Scientist: The target is a phage tail assembly chaperone from Ensifer, or possibly one domain of it: MFKLSKSFTFPWPVKVLEPDQNNPGKLLEHEFAAQFLLIDREEAAANDRKRLEIVMRSREETDPAKLRTIMDELAEHDRASIKRVLCGWDERLCDESGKPIPFDEVNLREVMKHARVEAALARAYSEAISEDKARLGN

Our starting minibinder has 63 residues: MSELTEEEVQRAIEAMVRYMKTGELPPELQELKEEYKKLYGDPPENPADLLTALMEFVMENAQ

Here is the predicted structure of the unmutated complex.
């Protein structure tokens, strides 16, 4: 009997960009590995449809206050999507003192407050699930 | 980079509305596009996707 696994997790490099304080106009790249869950195609498609609905509303709204509310909704959707697929990270993700941050729910919320880290996680997952980028040696 | 002030966020949102109406990238969004590149890497080239990416950038970097 061949048994299909319900969940697949995999490690992927996450590259966080930061301006180099000592070399204006240059970027520093910091890397850690995240553990991601590969969600099935049906769930991924549902998430994509929900995101598209929010995006389409944002492109139709001309009242700046209402547009800001839709922009908040999009940001919350994207944060929830990352939390859905992120199941771990390695010891290279550190606090200000250089101490590794353990992976747990409290620390995930705190890490996600850092826009550069959130953006890097989103980019990393997108790269990881793209077969064309992986096959072309990204 | 310093977080965006409330005034910068408001100006960015108003510029997004102008971009939606005109199809031309306002100077305010051109500046945000350059800041995006410095922090996140190359932004989307497609105009509609760029708009969405800048919306996210603004909300993620607001004070």
């Amino acid at each position: 009997m061949f048994k299909l696994s319900k969940s697949f997790t995999f490690p992927w490099p996450v590259k966080v960009l930061e301006p180099d304080q000592n070399n204006p106009g240059k970027l520093l790249e910091h890397e850690f590995a995240a553990q991601f869950l590969l969600i099935d195609r049906e769930e991924a498609a549902a998430n994509d449809r929900k995101r598209l609905e929010i995006v389409m509303r944002s492109r139709e709204e001309t009242d700046p206050a209402k547009l800001r509310t839709i922009m908040d909704e999009l940001a919350e959707h994207d944060r929830a999507s990352i939390k859905r697929v992120l199941c771990g990270w390695d010891e290279r993700l550190c606090d200000e003192s250089g101490k590794p941050i353990p992976f747990d729910e409290v620390n995930l919320r705190e890490v996600m407050k850092h826009a550069r880290v959130e953006a890097a996680l989103a980019r990393a997952y997108s790269e990881a699930i793209s077969e064309d980028k992986a096959r072309l040696g990204n | 980079m310093s977080e965006l002030t409330e005034e910068e966020v408001q100006r960015a949102i108003e510029a997004m509305v102008r971009y939606m109406k005109t199809g031309e990238l306002p100077p305010e969004l051109q500046e945000l596009k350059e800041e995006y590149k410095k922090l996140y890497g190359d932004p989307p080239e497609n105009p509609a996707d760029l708009l969405t990416a800048l919306m996210e950038f603004v909300m993620e970097n607001a004070q």

Where does it sit?

Colleague: Its first and third helices cover a helical patch where the target's hydrophobic Val55, Pro64, Leu67 and Met71 lie among Arg51, Arg59 and Arg68. Its second helix reaches target Arg116. All structures and binding effects here are computed, with no experimental test.

Scientist: What is your verdict on the first trial, N46D: help, hindrance or neither?

Colleague: A large predicted help, so it becomes the reference, the design that further mutations build on and are compared with. Neither side chain at this loop position steadily touches the target. A repulsion between binder Glu60 and target Glu118 disappears, but the contacts don't clearly explain the gain.

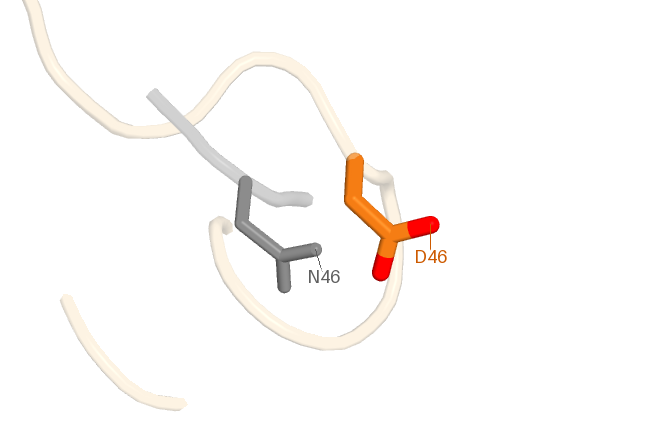
N46D, with the old side chain gray and the new orange; target residues, blue in other close-ups, are too distant to appear. The close-ups each come from a single predicted structure, whose polar contacts are dashed; only those that persist from model to model count as bonds in the text.

Scientist: With L39A and E56Q, would the binder hold more firmly?

Colleague: About as firmly, by prediction, so the reference stays. Ala39 largely gives up leucine's packing against target Leu17 and Leu27. Gln56 trades a salt bridge to target Arg51 for a hydrogen bond but escapes repulsion from target Asp78, so the effects may cancel.

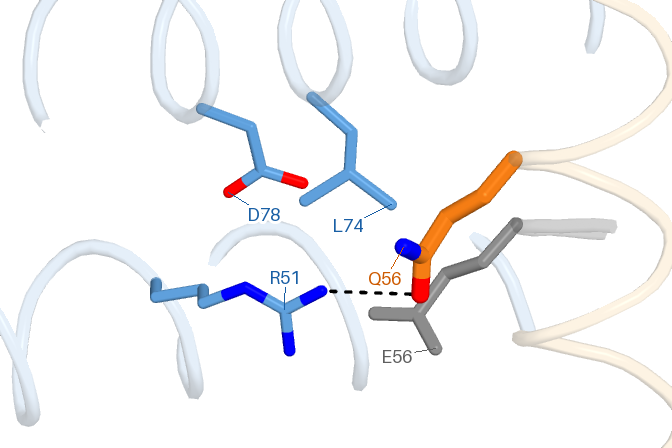
E56Q with target Arg51, Leu74 and Asp78.

Scientist: Is P47Q with T52K likely to gain or lose affinity?

Colleague: It is predicted to gain, and both third-helix mutations are kept. The pose shifts, and Gln47 grazes target Arg59, where proline had no steady contact. Thr52 touched target Val55 and Arg59; Lys52 instead lies along target Leu74 and Ala75 and forms a salt bridge with Asp78. A long chain with a positive tip plausibly suits that surface despite nearby target Arg51, though neither mutation is tested alone.

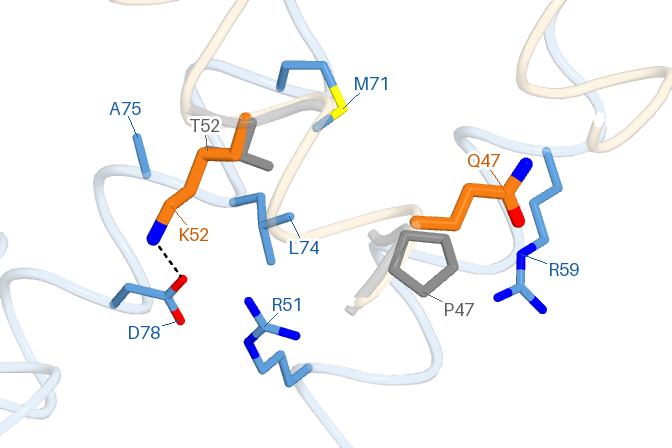
T52K and P47Q with target Arg59, Leu74, Ala75 and Asp78, the old binder laid onto the new pose.

Scientist: Suppose we introduce E3K and Y40Q. What happens?

Colleague: Predicted binding weakens. Loop position 3 has no steady contact either way. Second-helix Tyr40 rests against target Ala115 and Arg116, whereas glutamine keeps only Arg116, so the missing ring may matter.

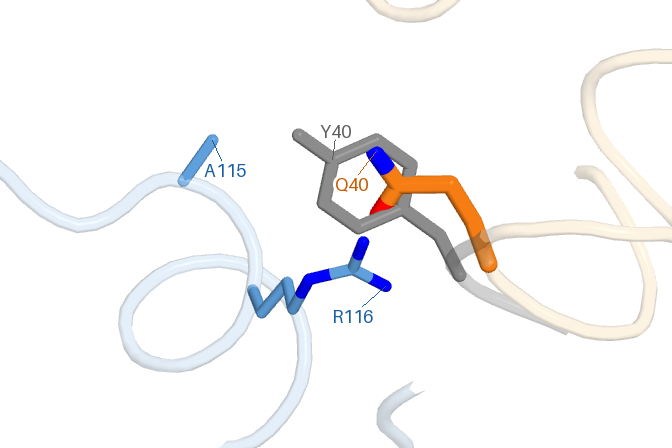
Y40Q with target Ala115 and Arg116.

Scientist: Does Y40T alone help or hinder?

Colleague: It hinders greatly in the model. Threonine only brushes target Leu17, Leu27 and Arg116, and seems too short to replace tyrosine's packing against Ala115 and Arg116.

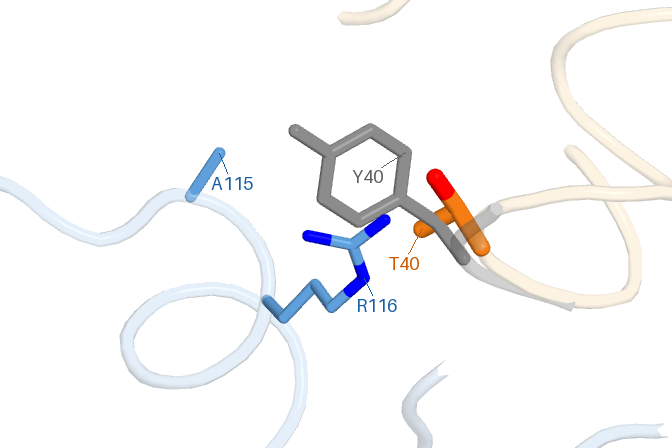
Y40T with target Ala115 and Arg116.

Scientist: Would E60M give a firmer hold?

Colleague: No, a looser one is predicted. Third-helix Glu60 hardly reaches target Ala115, while methionine packs against it. That added contact doesn't explain the loss.

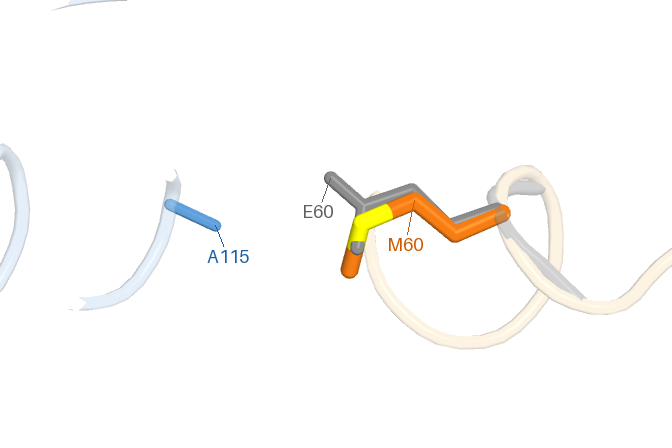
E60M beside target Ala115.

Scientist: How do you assess I13F with D49T?

Colleague: It is expected to lose affinity. First-helix Ile13 sits against target Pro64, but phenylalanine meets Arg68 instead. Thr49 reduces aspartate's salt bridge with target Arg51 to a hydrogen bond. Either change could be responsible.

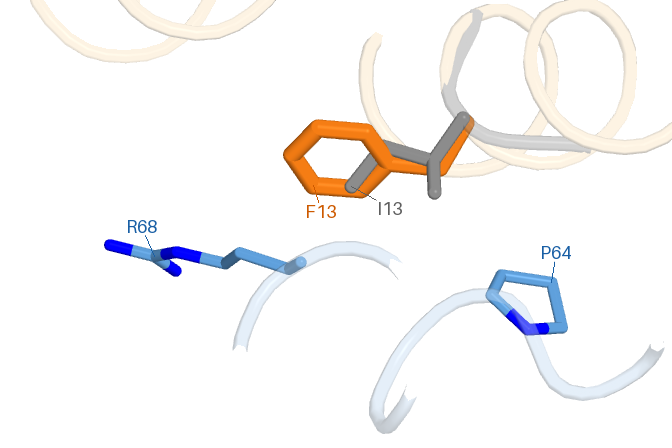
I13F with target Pro64 and Arg68.

Scientist: What would M55P do?

Colleague: Weaken predicted binding sharply. Met55 lies against target Arg68 and Met71, while the variant cannot be placed reliably. Proline lacks a backbone amide hydrogen, so it probably disrupts the third helix as well as removing that packing.

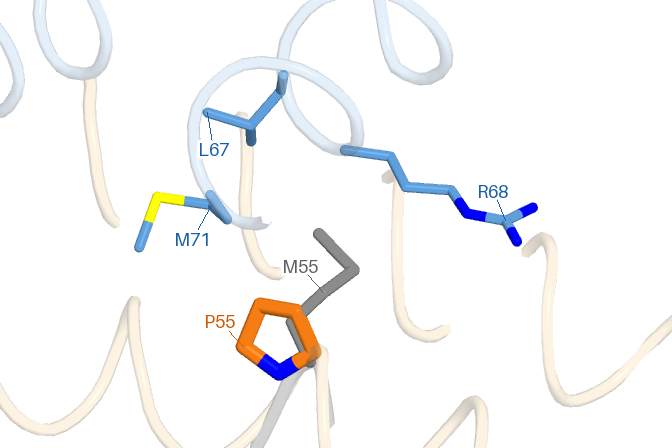
M55P laid onto the earlier pose, with target Leu67, Arg68 and Met71.

Scientist: Your verdict on Y40W with K52V?

Colleague: A large predicted hindrance. The pose shifts, and Trp40 meets target Ala119 instead of Ala115 and Arg116. Val52 touches target Val55 and Arg59, giving up lysine's packing and its bridge to Asp78. Both losses may contribute.

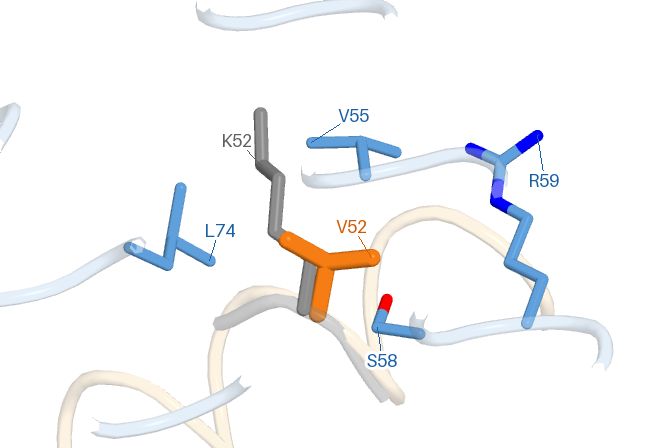
K52V with target Val55, Arg59 and Leu74, the old binder laid onto the new pose.

Scientist: Would K21R and L51R tighten the grip?

Colleague: No, the modelled grip is far weaker. Position 21 loses its faint touch on target Thr62. Binder Leu51 packed against target Leu67 and Met71; arginine there brings positive charge near target Arg59, plausibly exchanging hydrophobic contact for repulsion.

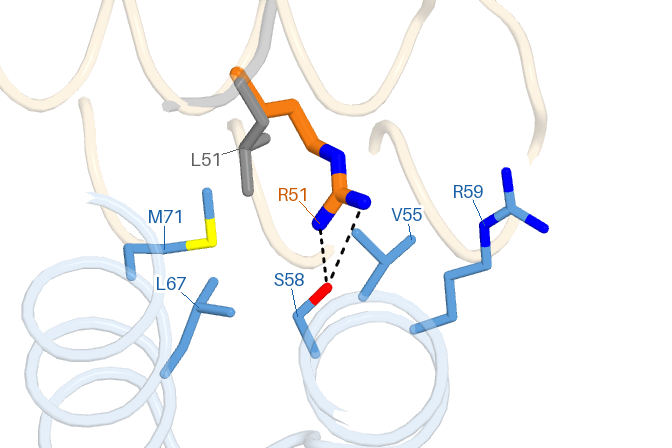
L51R with target Arg59, Leu67 and Met71.

Scientist: Gain or loss for A48E with M55Y?

Colleague: A predicted loss of affinity. Glu48 keeps alanine's contact with target Val55 and adds a salt bridge to Arg59. Tyr55 keeps methionine's partners and adds hydrogen bonds to target Asp72 and the Arg68 backbone. However, binder Met20 leaves target Ser58, and binder Leu51 leaves target Leu67. The larger side chains may disturb the neighbouring fit.

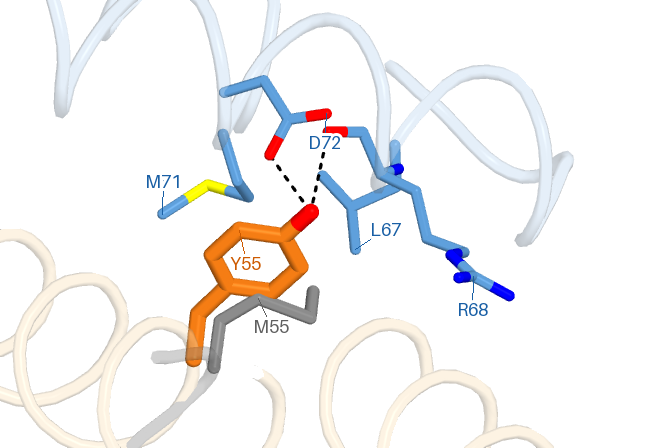
M55Y with target Arg68, Met71 and Asp72.

Scientist: Suppose the next trial introduces I13K and D49P.

Colleague: Binding is expected to weaken greatly, with a different pose. Lys13 meets target Phe8, Thr9 and Pro11 rather than Pro64. Pro49 loses the bridge to target Arg51 and only skims Ala134. The pair apparently fits the original site poorly.

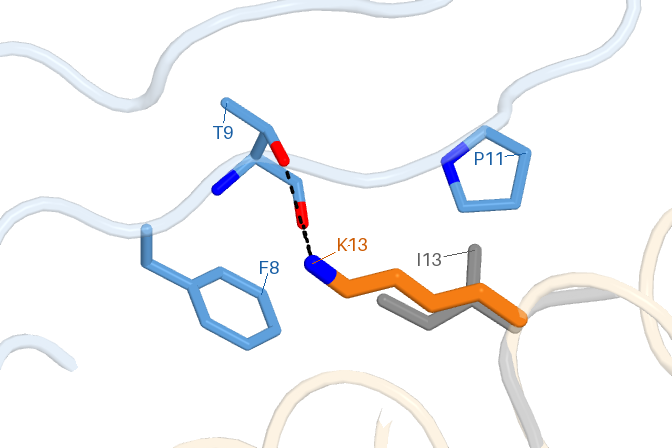
I13K with target Phe8, Thr9 and Pro11, the old binder laid onto the new pose.

Scientist: Is Y40F with Q47L a help or a hindrance?

Colleague: A hindrance, by prediction. Phe40 preserves the packing against target Ala115 and Arg116, while Leu47 loses glutamine's light touch on target Arg59. Binder Leu51 also leaves target Leu67. The missing hydroxyl or the missing amide could matter.

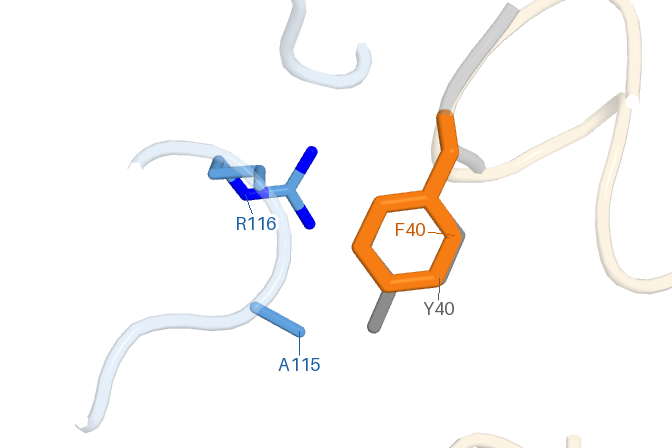
Y40F with target Ala115 and Arg116.

Scientist: Would the binder hold more firmly with A48W and E56S?

Colleague: No, far less firmly in the prediction, which finds no dependable pose. Tryptophan may be too bulky where Ala48 meets target Val55, and serine cannot replace Glu56's salt bridge to target Arg79.

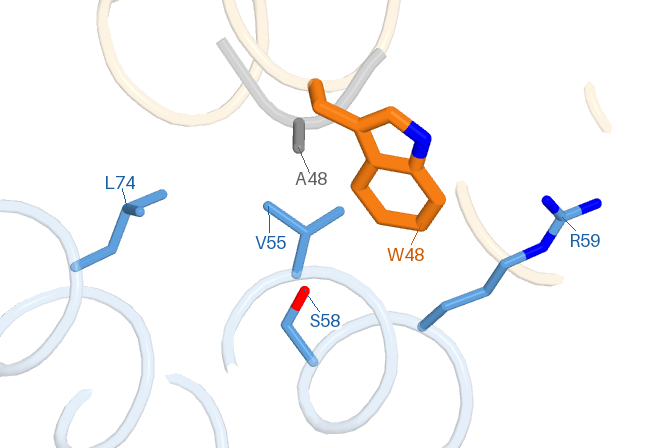
A48W with target Val55, Ser58, Arg59 and Leu74.

Scientist: Should Y36N with L51A gain or lose affinity?

Colleague: It is predicted to gain, and becomes the reference. Position 36 has no steady contact before or after. Ala51 gives up leucine's packing against target Leu67 and scarcely reaches Met71. Meanwhile, binder Met20 gains target Leu67, and binder Gln47 hydrogen-bonds to target Arg59. A smaller residue may let its neighbours settle, although Y36N could contribute too.

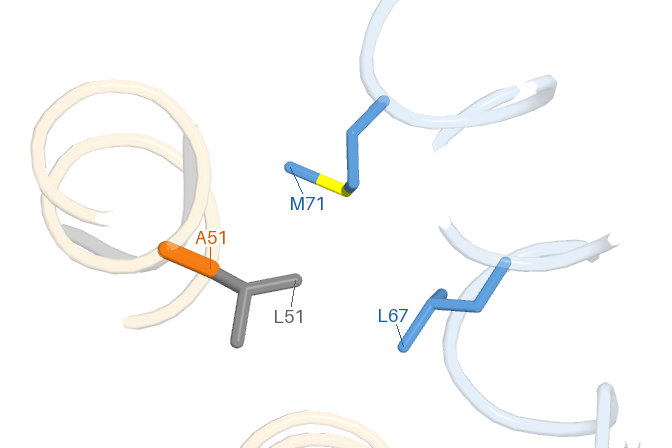
L51A with target Leu67 and Met71.

Scientist: What happens with G41Q and M59L?

Colleague: Predicted binding falls steeply. Gln41 packs against target Leu27, which glycine only brushed, and Leu59 retains methionine's contact with target Arg68. But binder Leu39 loses its backbone hydrogen bond to target Arg116, perhaps because the loop needs glycine's flexibility.

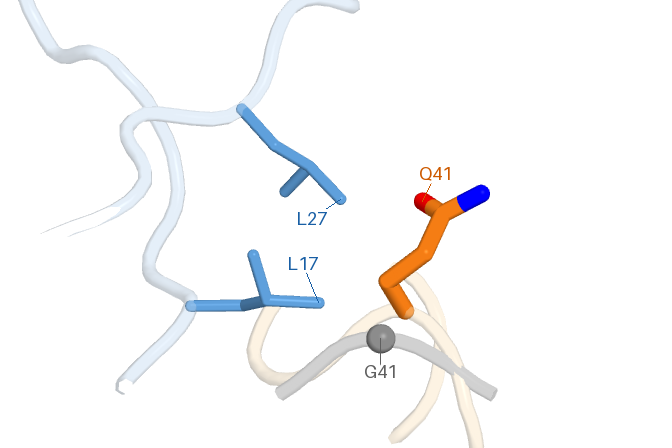
G41Q with target Leu17 and Leu27.

Scientist: And your verdict on Y40K with E56R?

Colleague: A major hindrance in the model. Arg56 turns repulsion from target Glu118 into a salt bridge and hydrogen-bonds to the target's Met112 backbone. Yet Lys40 loses the ring's packing, just grazing target Arg116, and binder Met20 leaves target Leu67. Those losses may outweigh the better charge pairing.

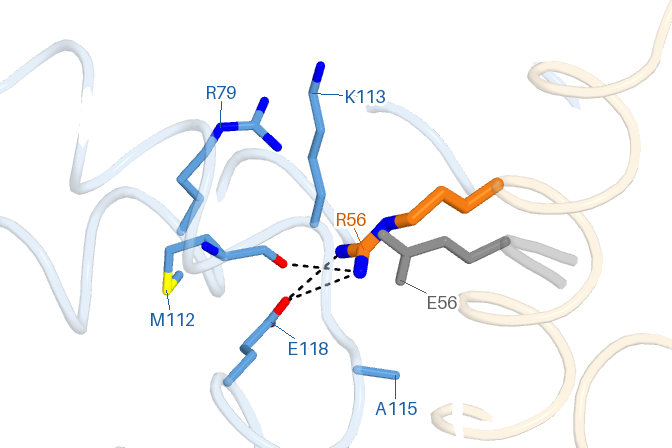
E56R with target Arg79, Met112 and Glu118.

Scientist: Would Q10L and L39A strengthen the hold?

Colleague: No, the predicted hold is about the same, and the reference stays. Either residue at position 10 only skims target Pro64. Ala39 keeps the hydrogen bond to target Arg116, which uses the binder's backbone and so needn't depend on leucine.

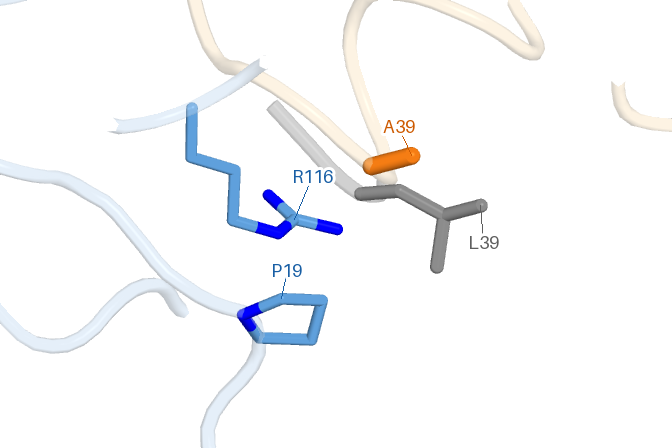
L39A with target Pro19 and Arg116.

Scientist: How do you assess M20Y?

Colleague: A large loss of affinity is predicted, with no reliable placement. First-helix Met20 fits against target Ser58, Arg59 and Leu67, where a rigid ring probably cannot follow methionine's flexible path.

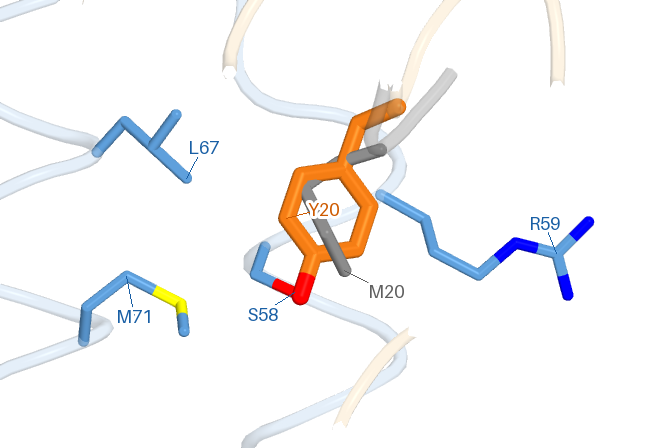
M20Y with target Ser58, Arg59, Leu67 and Met71.

Scientist: Which design is best overall?

Colleague: The one carrying Y36N, N46D, P47Q, L51A and T52K, predicted to bind far better than the start, with a confidently modelled interface: MSELTEEEVQRAIEAMVRYMKTGELPPELQELKEENKKLYGDPPEDQADLAKALMEFVMENAQ

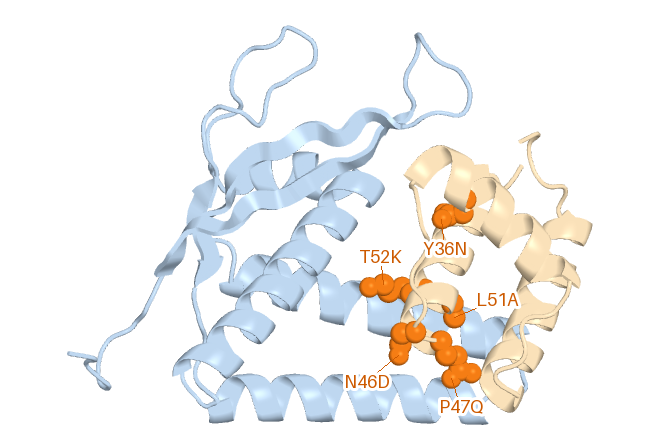
The final complex, with the target pale blue, the binder pale orange and the mutated side chains as orange spheres.

Scientist: So what does this target want from a binder?

Colleague: The predictions favor nonaromatic hydrophobic side chains, the binder's Ile13, Met16, Val17, Met20, Met55 and Met59, against the target's stretch from Ser58 to Met71. They favor binder Tyr40 against target Ala115 and Arg116, flanked by a backbone hydrogen bond from position 39 and, tentatively, glycine at 41. Polar partners complete the fit: binder Gln47 with target Arg59, binder Asp49 with target Arg51, and binder Lys52 with target Asp78. In the binder, Asp46 is favored without direct contact, as is alanine at 48 and 51, though those alanines rest on paired mutations.

They argue against proline at 55, tyrosine at 20, threonine at 40, methionine at 60 and, less certainly, positive charge at 51. Extra contacts alone don't ensure better predicted binding, especially when existing packing is lost.